Scientist: This site on haloacid dehalogenase mixes greasy helical surface with glutamates, arginines and lysine. How does a minibinder cover the nonpolar part without burying charges that need water or a partner?

The target is: MVDNDDLPSPEDLSLEAATYLQGLAEAVGELRRRCLDMLLKDNPSEAERLLGKMDDIYAILVTMDYPDAITGGLRRLTDVARGIIERTRGDITLSLRQGRLENNLKKLESRLDEHNQS

The starting binder is: NLKKLIAKIKSKIMSYYVLILALHPDDEDDEAAFAEFKAQLLEDLEEIVEEAGEELGEAALKEFGANDLEEVMKKEMKKMKKFMKKQMKKQ

Predicted complex (target, then binder):
């Protein structure tokens, strides 16, 4: 038998919506941790994919249309999520630049080794 | 406070549900993905209920109309699937 809950009150609806928004924001934080894990495993392509999912969640947060009085913390939650996303984007960008520098240093070392072998 | 406990449980389940969707975007019913997160989610929910105390935890299960946390998780994820379908239609 399917759950037959009564219609929720206006107060219950606002609490449920705020709870779901909190869950969405918490998921953004967990996705950042997984992005960092992917960078540690030298898998920046997966980290970029997960960042894209974080952007998708943020889009849901900013398109939700709730009265301010019911979702008083909504702006705070979206600001926190944005900060997490932008910090993660910076971490990925830095990791990619560091990888490029390391590759260029390896190319230089190879040229020096070839020169010294003669 | 019972309302706060219920909200914390729902929020934790929602965060895991969204993680499953994000990590497995092509298959919302992927049993392997669900199994991967089920044990961890249940551990987190058990910790939340343990911190709240036995009496409050039992009151929360009664409010959910559930016998255990696994049943709560299944009921709430069904509601969250409906919620996310509505949000995806807006896009």
């Amino acid at each position: 038998m399917v759950d037959n809950d009564d219609l929720p009150s206006p107060e219950d609806l606002s609490l449920e919506a705020a709870t779901y928004l909190q869950g969405l924001a918490e998921a953004v934080g967990e996705l950042r941790r997984r992005c960092l894990d992917m960078l540690l495993k030298d898998n920046p392509s997966e980290a970029e994919r997960l960042l894209g999912k974080m952007d998708d969640i943020y889009a849901i947060l900013v398109t939700m249309d709730y009265p301010d009085a019911i979702t008083g913390g909504l702006r705070r939650l979206t600001d926190v999520a944005r900060g997490i996303i932008e910090r993660t984007r910076g971490d990925i960008t830095l990791s990619l630049r560091q990888g490029r520098l390391e590759n260029n240093l390896k190319k230089l070392e190879s040229r020096l080794d070839e020169h010294n072998q003669s | 406070n019972l309302k706060k406990l219920i909200a914390k449980i729902k929020s934790k389940i929602m965060s895991y549900y969204v993680l499953i969707l994000a990590l497995h975007p092509d298959d919302e019913d992927d049993e392997a993905a669900f199994a991967e997160f089920k044990a961890q989610l249940l551990e987190d929910l058990e910790e939340i209920v343990e911190e709240a105390g036995e009496e409050l935890g039992e009151a929360a299960l009664k409010e959910f109309g559930a016998n255990d946390l696994e049943e709560v998780m299944k009921k709430e994820m069904k509601k969250m699937k409906k919620f996310m379908k509505k949000q995806m239609k807006k896009q």

Colleague: Its first helix lies along the site, flanked by contacts from the second and fourth. All structures and binding effects here are computed predictions, not measurements. Each design alters the template, meaning the best binder so far.

Scientist: Take glutamate in place of Lys12, aspartate in place of Leu19 and glutamine in place of Met80. Lys12 grazes the target's Glu26, Leu19 packs against its Glu30 and Leu31, and Met80 against its Tyr20.

Colleague: Predicted binding is greatly reduced, with no reliable placement of the binder. Both new carboxylates would sit near target glutamates, so repulsion is plausible. The starting binder remains the template.

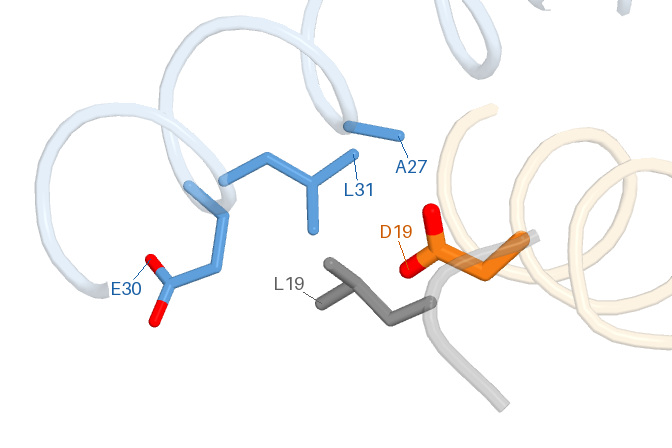
Aspartate in place of Leu19, overlaid on the template's pose near the target's Glu30 and Leu31, with the old side chain gray, the new orange and target residues blue. Dashes in these pictures mark polar contacts in a single prediction; a bond that most other predictions lack is treated as absent in the text.

Scientist: What about isoleucine in place of Ser15, glutamine in place of Glu36 and valine in place of Gln91? Ser15 meets the target's Gly23, Glu26 and Ala27, Glu36 has no lasting contact, and Gln91 brushes its Ala59 and Ile60.

Colleague: The combination is predicted to be very harmful, leaving the complex undefined. Glycine and alanine let helices approach closely, and branched isoleucine may prevent that.

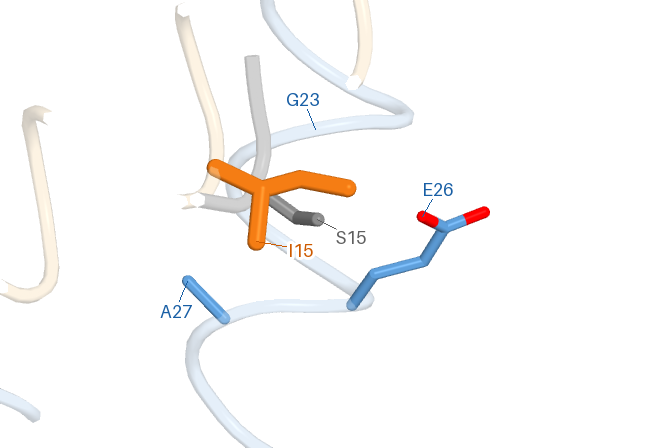
Isoleucine in place of Ser15, beside the target's Gly23, Glu26 and Ala27.

Scientist: And leucine in place of Glu76, with arginine in place of Lys79? Both originals skim the target's Tyr20, and Lys79 also its Glu16.

Colleague: The modelled interaction gets weaker. Neither new residue keeps a steady contact, but such marginal losses explain little.

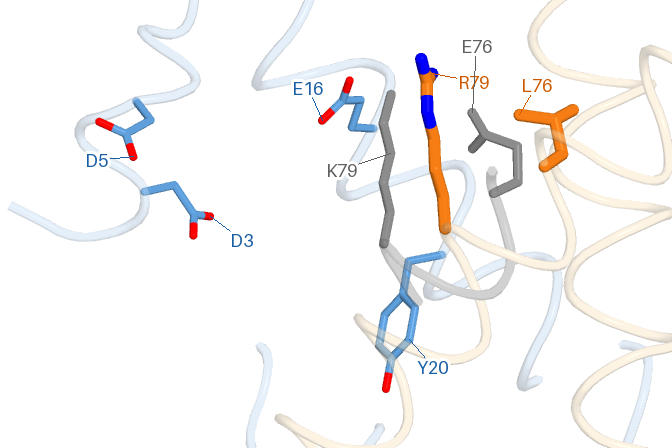
Leucine in place of Glu76 and arginine in place of Lys79, with the target's Glu16 and Tyr20.

Scientist: Consider tyrosine in place of Ser11, glutamate in place of Met14 and tryptophan in place of Pro25. Ser11 touches the target's Thr19 and Gln22, Met14 its Tyr20, Gly23 and Leu24, and Pro25, lightly, its Arg49 and Lys53.

Colleague: This is expected to be a far weaker binder, with no dependable pose. Glutamate would put charge on a nonpolar patch, and either ring could add crowding.

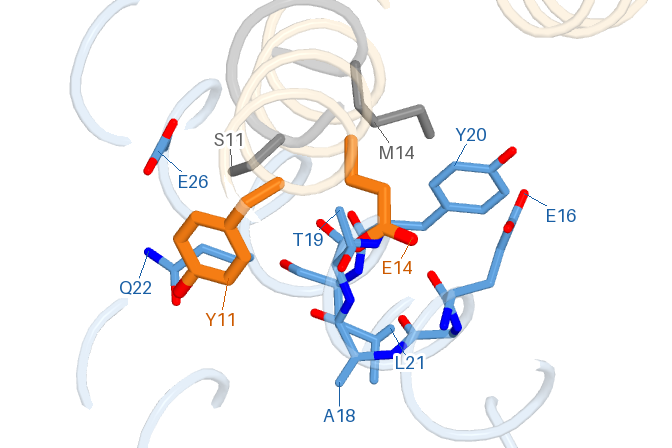
Tyrosine in place of Ser11 and glutamate in place of Met14, overlaid on the template's pose near the target's Thr19, Tyr20 and Gln22.

Scientist: Suppose we use lysine in place of Ser11, glutamate in place of Leu23 and asparagine in place of Lys79. That affects Ser11's contact with the target's Thr19 and Gln22, Leu23's with Arg34, and Lys79's faint one with Glu16 and Tyr20.

Colleague: Together they are predicted to diminish binding sharply, and the docking becomes uncertain. Lysine, like tyrosine, may be too large at 11. Any attraction between the new glutamate and the target's arginine is apparently insufficient.

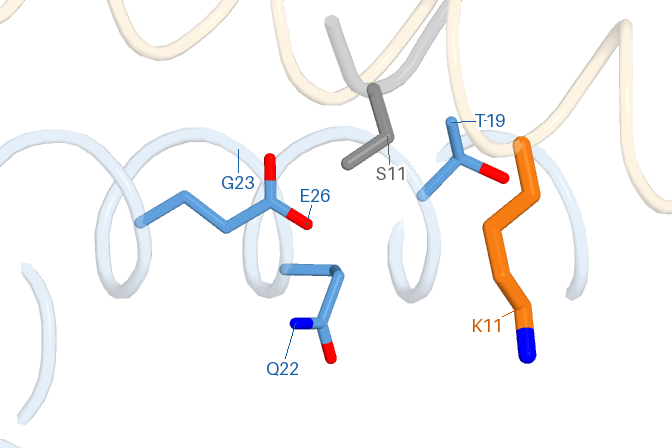
Lysine in place of Ser11, overlaid on the template's pose near the target's Thr19 and Gln22.

Scientist: How about isoleucine in place of Ser15, now with tyrosine in place of Phe37 and methionine in place of Gln91? Ser15 faces the target around Gly23, Phe37 rests on its Arg34, and Gln91 grazes its Ala59 and Ile60.

Colleague: The modelled interaction gets much weaker, without a trustworthy arrangement. Isoleucine at 15 recurs with different companions, strengthening the suspicion of crowding, though position 91 changes both times too.

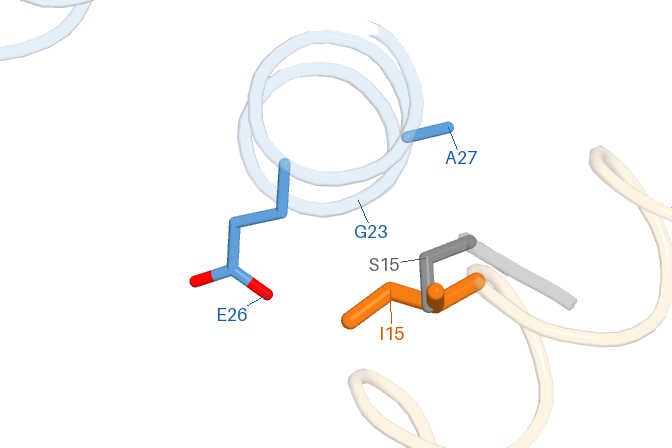
Isoleucine in place of Ser15, with the target's Gly23, Glu26 and Ala27.

Scientist: Take serine in place of Ala22, leucine in place of Pro25 and tyrosine in place of Glu36. Ala22 packs against the target's Leu31 and Lys53, and its backbone hydrogen-bonds to Arg49. Pro25 skims the target's Arg49 and Lys53, while Glu36 has no steady partner.

Colleague: Predicted binding is severely reduced, and no clear pose emerges. A hydroxyl may suit the leucine contact poorly, and removing proline could loosen the neighboring loop.

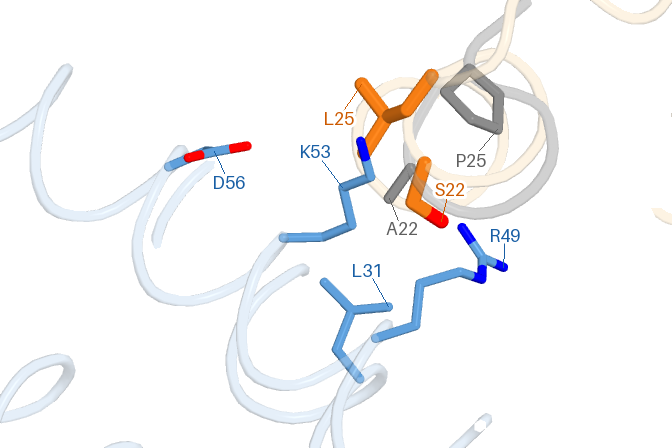
Serine in place of Ala22 and leucine in place of Pro25, overlaid on the template's pose near the target's Leu31, Arg49 and Lys53.

Scientist: What of tyrosine in place of Ser15, leucine in place of Ala35 and leucine in place of Gln87? Ser15 lies against the target's Gly23, Glu26 and Ala27, Ala35 has no regular contact, and Gln87 meets its Met64.

Colleague: That set is predicted to be very harmful, and the binder's position is unresolved. Another large residue at 15 fits the idea of limited room.

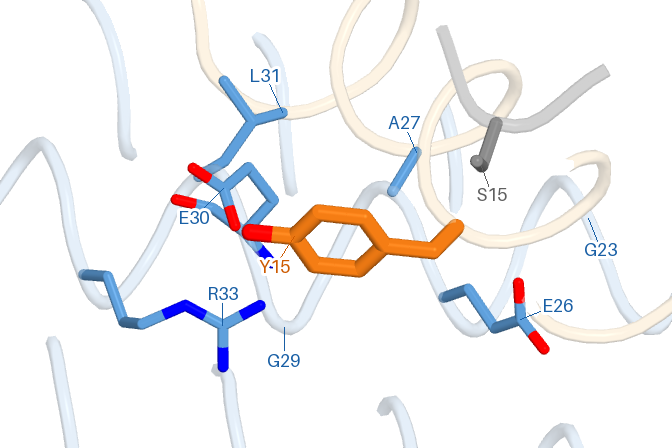
Tyrosine in place of Ser15, overlaid on the template's pose near the target's Gly23, Glu26 and Ala27.

Scientist: Now glutamine in place of Leu19 and tyrosine in place of Ala22. Leu19 covers the target's Glu30 and Leu31, and Ala22 touches its Leu31, Lys53 and Arg49.

Colleague: This is expected to be a weaker binder. Gln19 retains only the target's Glu30. Tyr22 keeps the backbone bond to its Arg49 and packs against its Lys53 and Ile57, while the binder's Phe83 loses Met64. Neither new residue covers the target's Leu31, a likely cost.

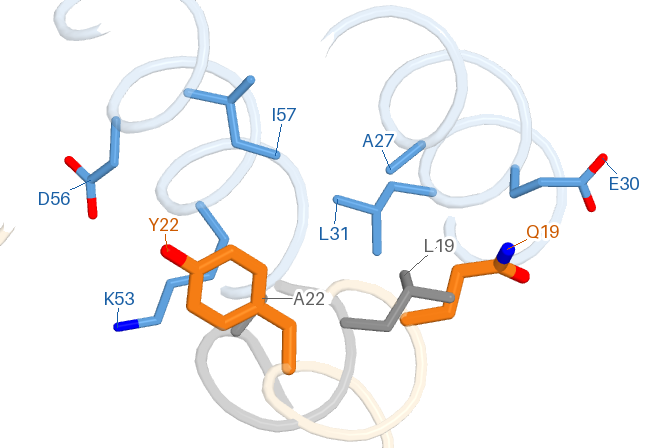
Glutamine in place of Leu19 and tyrosine in place of Ala22, near the target's Glu30, Leu31, Lys53 and Ile57.

Scientist: And glutamine in place of Leu19 with lysine in place of Leu23? The former leucine touches the target's Glu30 and Leu31, the latter its Arg34.

Colleague: The pair is predicted to diminish binding greatly, with no credible complex. Both nonpolar contacts turn polar, and lysine might repel the target's arginines.

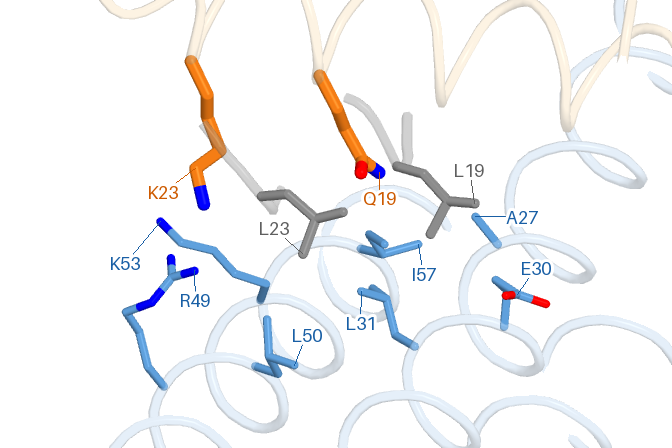
Glutamine in place of Leu19 and lysine in place of Leu23, overlaid on the template's pose near the target's Leu31, Arg49 and Leu50.

Scientist: What about methionine in place of Leu19 and glycine in place of Ala22? Both originals contact the target's Leu31, with Leu19 also on its Glu30 and Ala22 on its Lys53 and Arg49.

Colleague: The modelled interaction gets far weaker, and placement is unreliable. Methionine is nonpolar but lacks leucine's shape, while glycine removes a methyl group and may fray the helix.

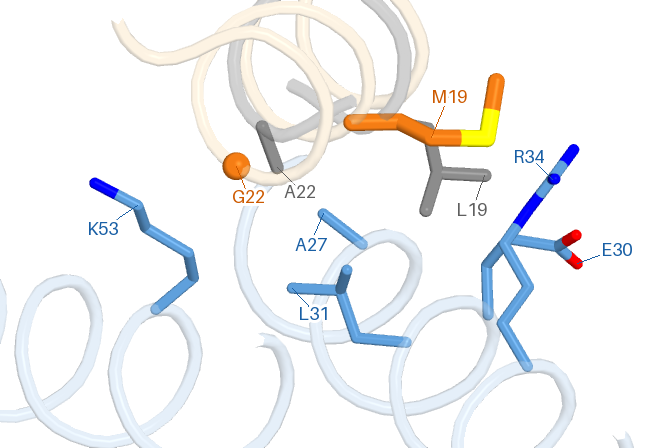
Methionine in place of Leu19 and glycine in place of Ala22, near the target's Glu30, Leu31 and Lys53.

Scientist: Consider alanine in place of Pro25, glutamine in place of Phe37 and isoleucine in place of Lys79. Pro25 brushes the target's Arg49 and Lys53, Phe37 leans on its Arg34, and Lys79 grazes its Glu16 and Tyr20.

Colleague: Predicted binding is greatly reduced, with no settled pose. Proline's rigidity or phenylalanine's packing may matter, but their effects cannot be separated here.

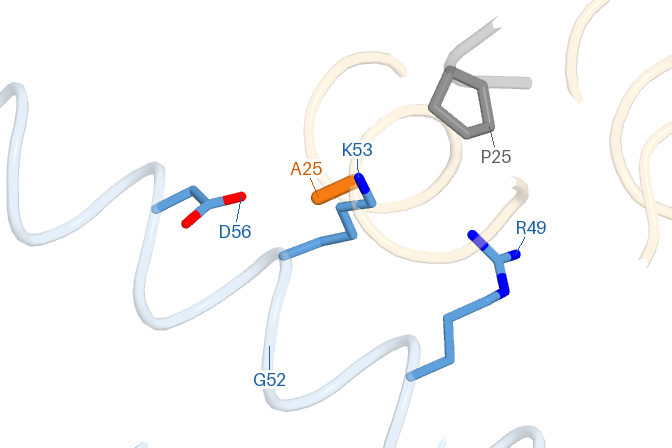
Alanine in place of Pro25, overlaid on the template's pose near the target's Arg49 and Lys53.

Scientist: Suppose we put asparagine in place of Val18 and methionine in place of Phe83. Val18 packs against the target's Leu24, Ala27 and Ile57, and Phe83 against its Tyr20 and Met64.

Colleague: Those are predicted to be very harmful, leaving the docking in doubt. Asparagine's amide probably lacks partners on that greasy patch, and an aromatic contact goes too. The template is still the starting binder.

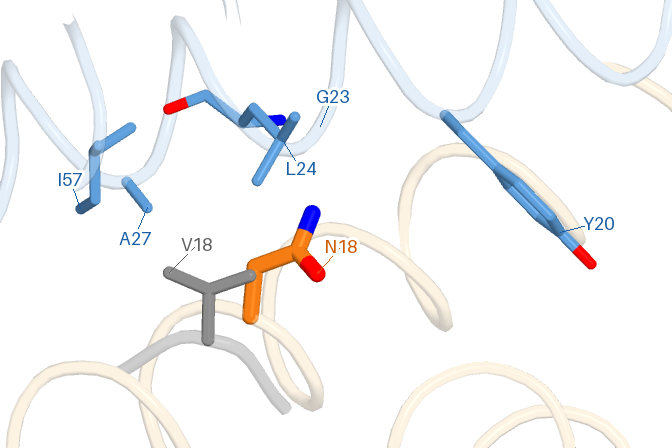
Asparagine in place of Val18, overlaid on the template's pose near the target's Leu24, Ala27 and Ile57.

Scientist: What of serine in place of Asn1, alanine in place of Val18 and proline in place of Glu54? Only Val18 steadily contacts the target, at Leu24, Ala27 and Ile57.

Colleague: The trio is predicted to boost binding greatly and becomes the template. Ala18 only grazes the target's Leu24 and Ala27, and Ser1 and Pro54 have no steady contacts. The binder's Lys79 gains a salt bridge to the target's Glu16, while Lys10 stops packing on its Thr19 and Leu23 on its Arg34. Alanine may favor the helix, but the contacts do not explain so large a gain, and no substitution earns credit alone.

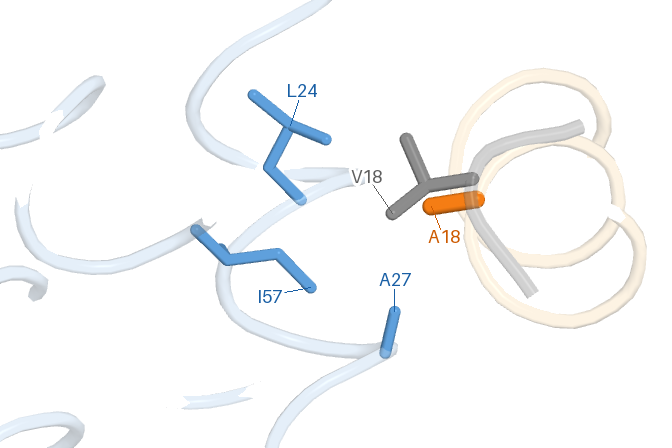
Alanine in place of Val18, beside the target's Leu24, Ala27 and Ile57.

Scientist: On that template, take phenylalanine in place of Met14, glycine in place of Ala22 and isoleucine in place of Met84. Met14 covers the target's Tyr20, Gly23 and Leu24, Ala22 meets its Leu31, Lys53 and Arg49, and Met84 its Leu24 and Ile60.

Colleague: This is expected to be a much weaker binder, lacking a reliable pose, so the template stays. Flexible methionines may fit where stiffer shapes cannot, and glycine is again suspect.

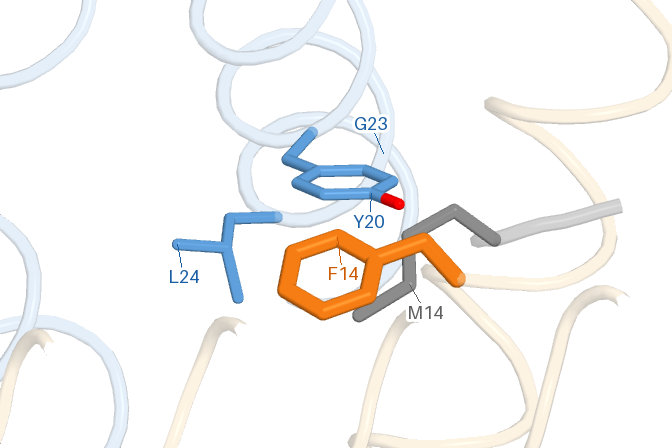
Phenylalanine in place of Met14, beside the target's Tyr20, Gly23 and Leu24.

Scientist: And aspartate in place of Lys10, with tyrosine in place of Leu23? Lys10 forms a salt bridge with the target's Glu16, and Leu23 now packs against its Leu50.

Colleague: Predicted binding is essentially unchanged, and the template stands. Tyr23 keeps the target's Leu50 and adds packing and a hydrogen bond with its Arg34. Asp10 only skims its Thr19, the salt bridges from 10 and 79 vanish, and the binder's Met84 loses Leu24. Gains and losses may cancel.

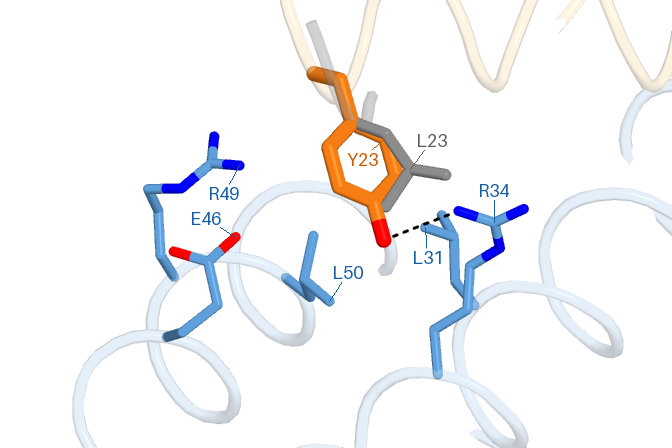
Tyrosine in place of Leu23, near the target's Arg34 and Leu50.

Scientist: How about tyrosine in place of Ala18 and alanine in place of Met80? Ala18 brushes the target's Leu24 and Ala27, and Met80 rests on its Tyr20.

Colleague: Predicted binding is improved, making this the template. Tyr18 packs against the target's Leu24, Ala27, Leu31, Lys53 and Ile57, and hydrogen-bonds to that lysine's backbone. The binder's Ser11 gains a hydrogen bond to the backbone of the target's Thr19. Ala80 has no steady contact, Ala22 loses the target's Leu31, and Lys79 its salt bridge, though the binder's Glu76 no longer crowds the like-charged Glu16. The ring plausibly fills nonpolar space while satisfying its hydroxyl, but Ala80 may contribute too.

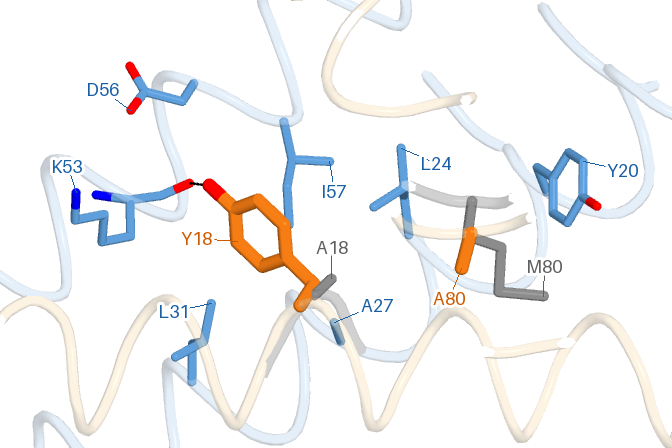
Tyrosine in place of Ala18 and alanine in place of Met80, with the target's Tyr20, Leu24, Leu31, Lys53 and Ile57.

Scientist: Which design is best overall?

Colleague: That one, carrying Ser1, Tyr18, Pro54 and Ala80. It has a confidently modelled interface and is expected to be a far stronger binder than the start.

Its sequence is: SLKKLIAKIKSKIMSYYYLILALHPDDEDDEAAFAEFKAQLLEDLEEIVEEAGPELGEAALKEFGANDLEEVMKKEMKKAKKFMKKQMKKQ

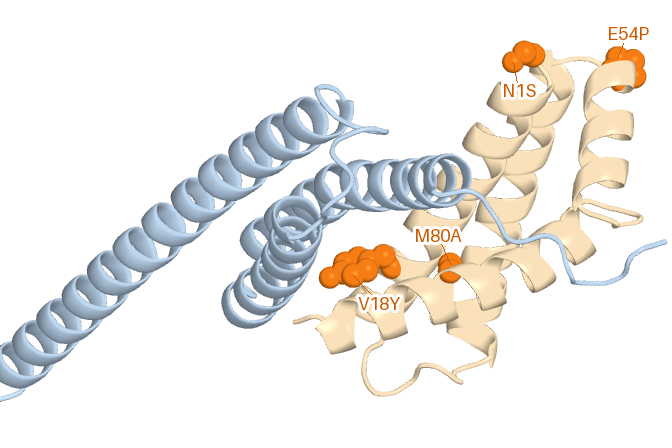
The final complex, with the target pale blue, the binder pale orange and side chains differing from the start as orange spheres.

Scientist: What does this target want from a binder?

Colleague: The predictions favor a first helix with Met14, Tyr18 and Leu19 covering the target's nonpolar stretch from Tyr20 to Leu31. Position 18 accepts small alanine or aromatic tyrosine. They favor small serines at 11 and 15, alanine at 22 with its backbone bond to the target's Arg49, leucine or perhaps tyrosine at 23, and proline at 25. The binder's Phe83, Met84 and Gln87 extend the cover across the target's Tyr20, Leu24 and Ile60, while salt bridges to its Glu16 appear dispensable.

Since substitutions come in groups, the warnings are inferences. The predictions disfavor bulk at 11 and 15, charge at 14, 19 or 23, amides at 18 or 19, and glycine at 22.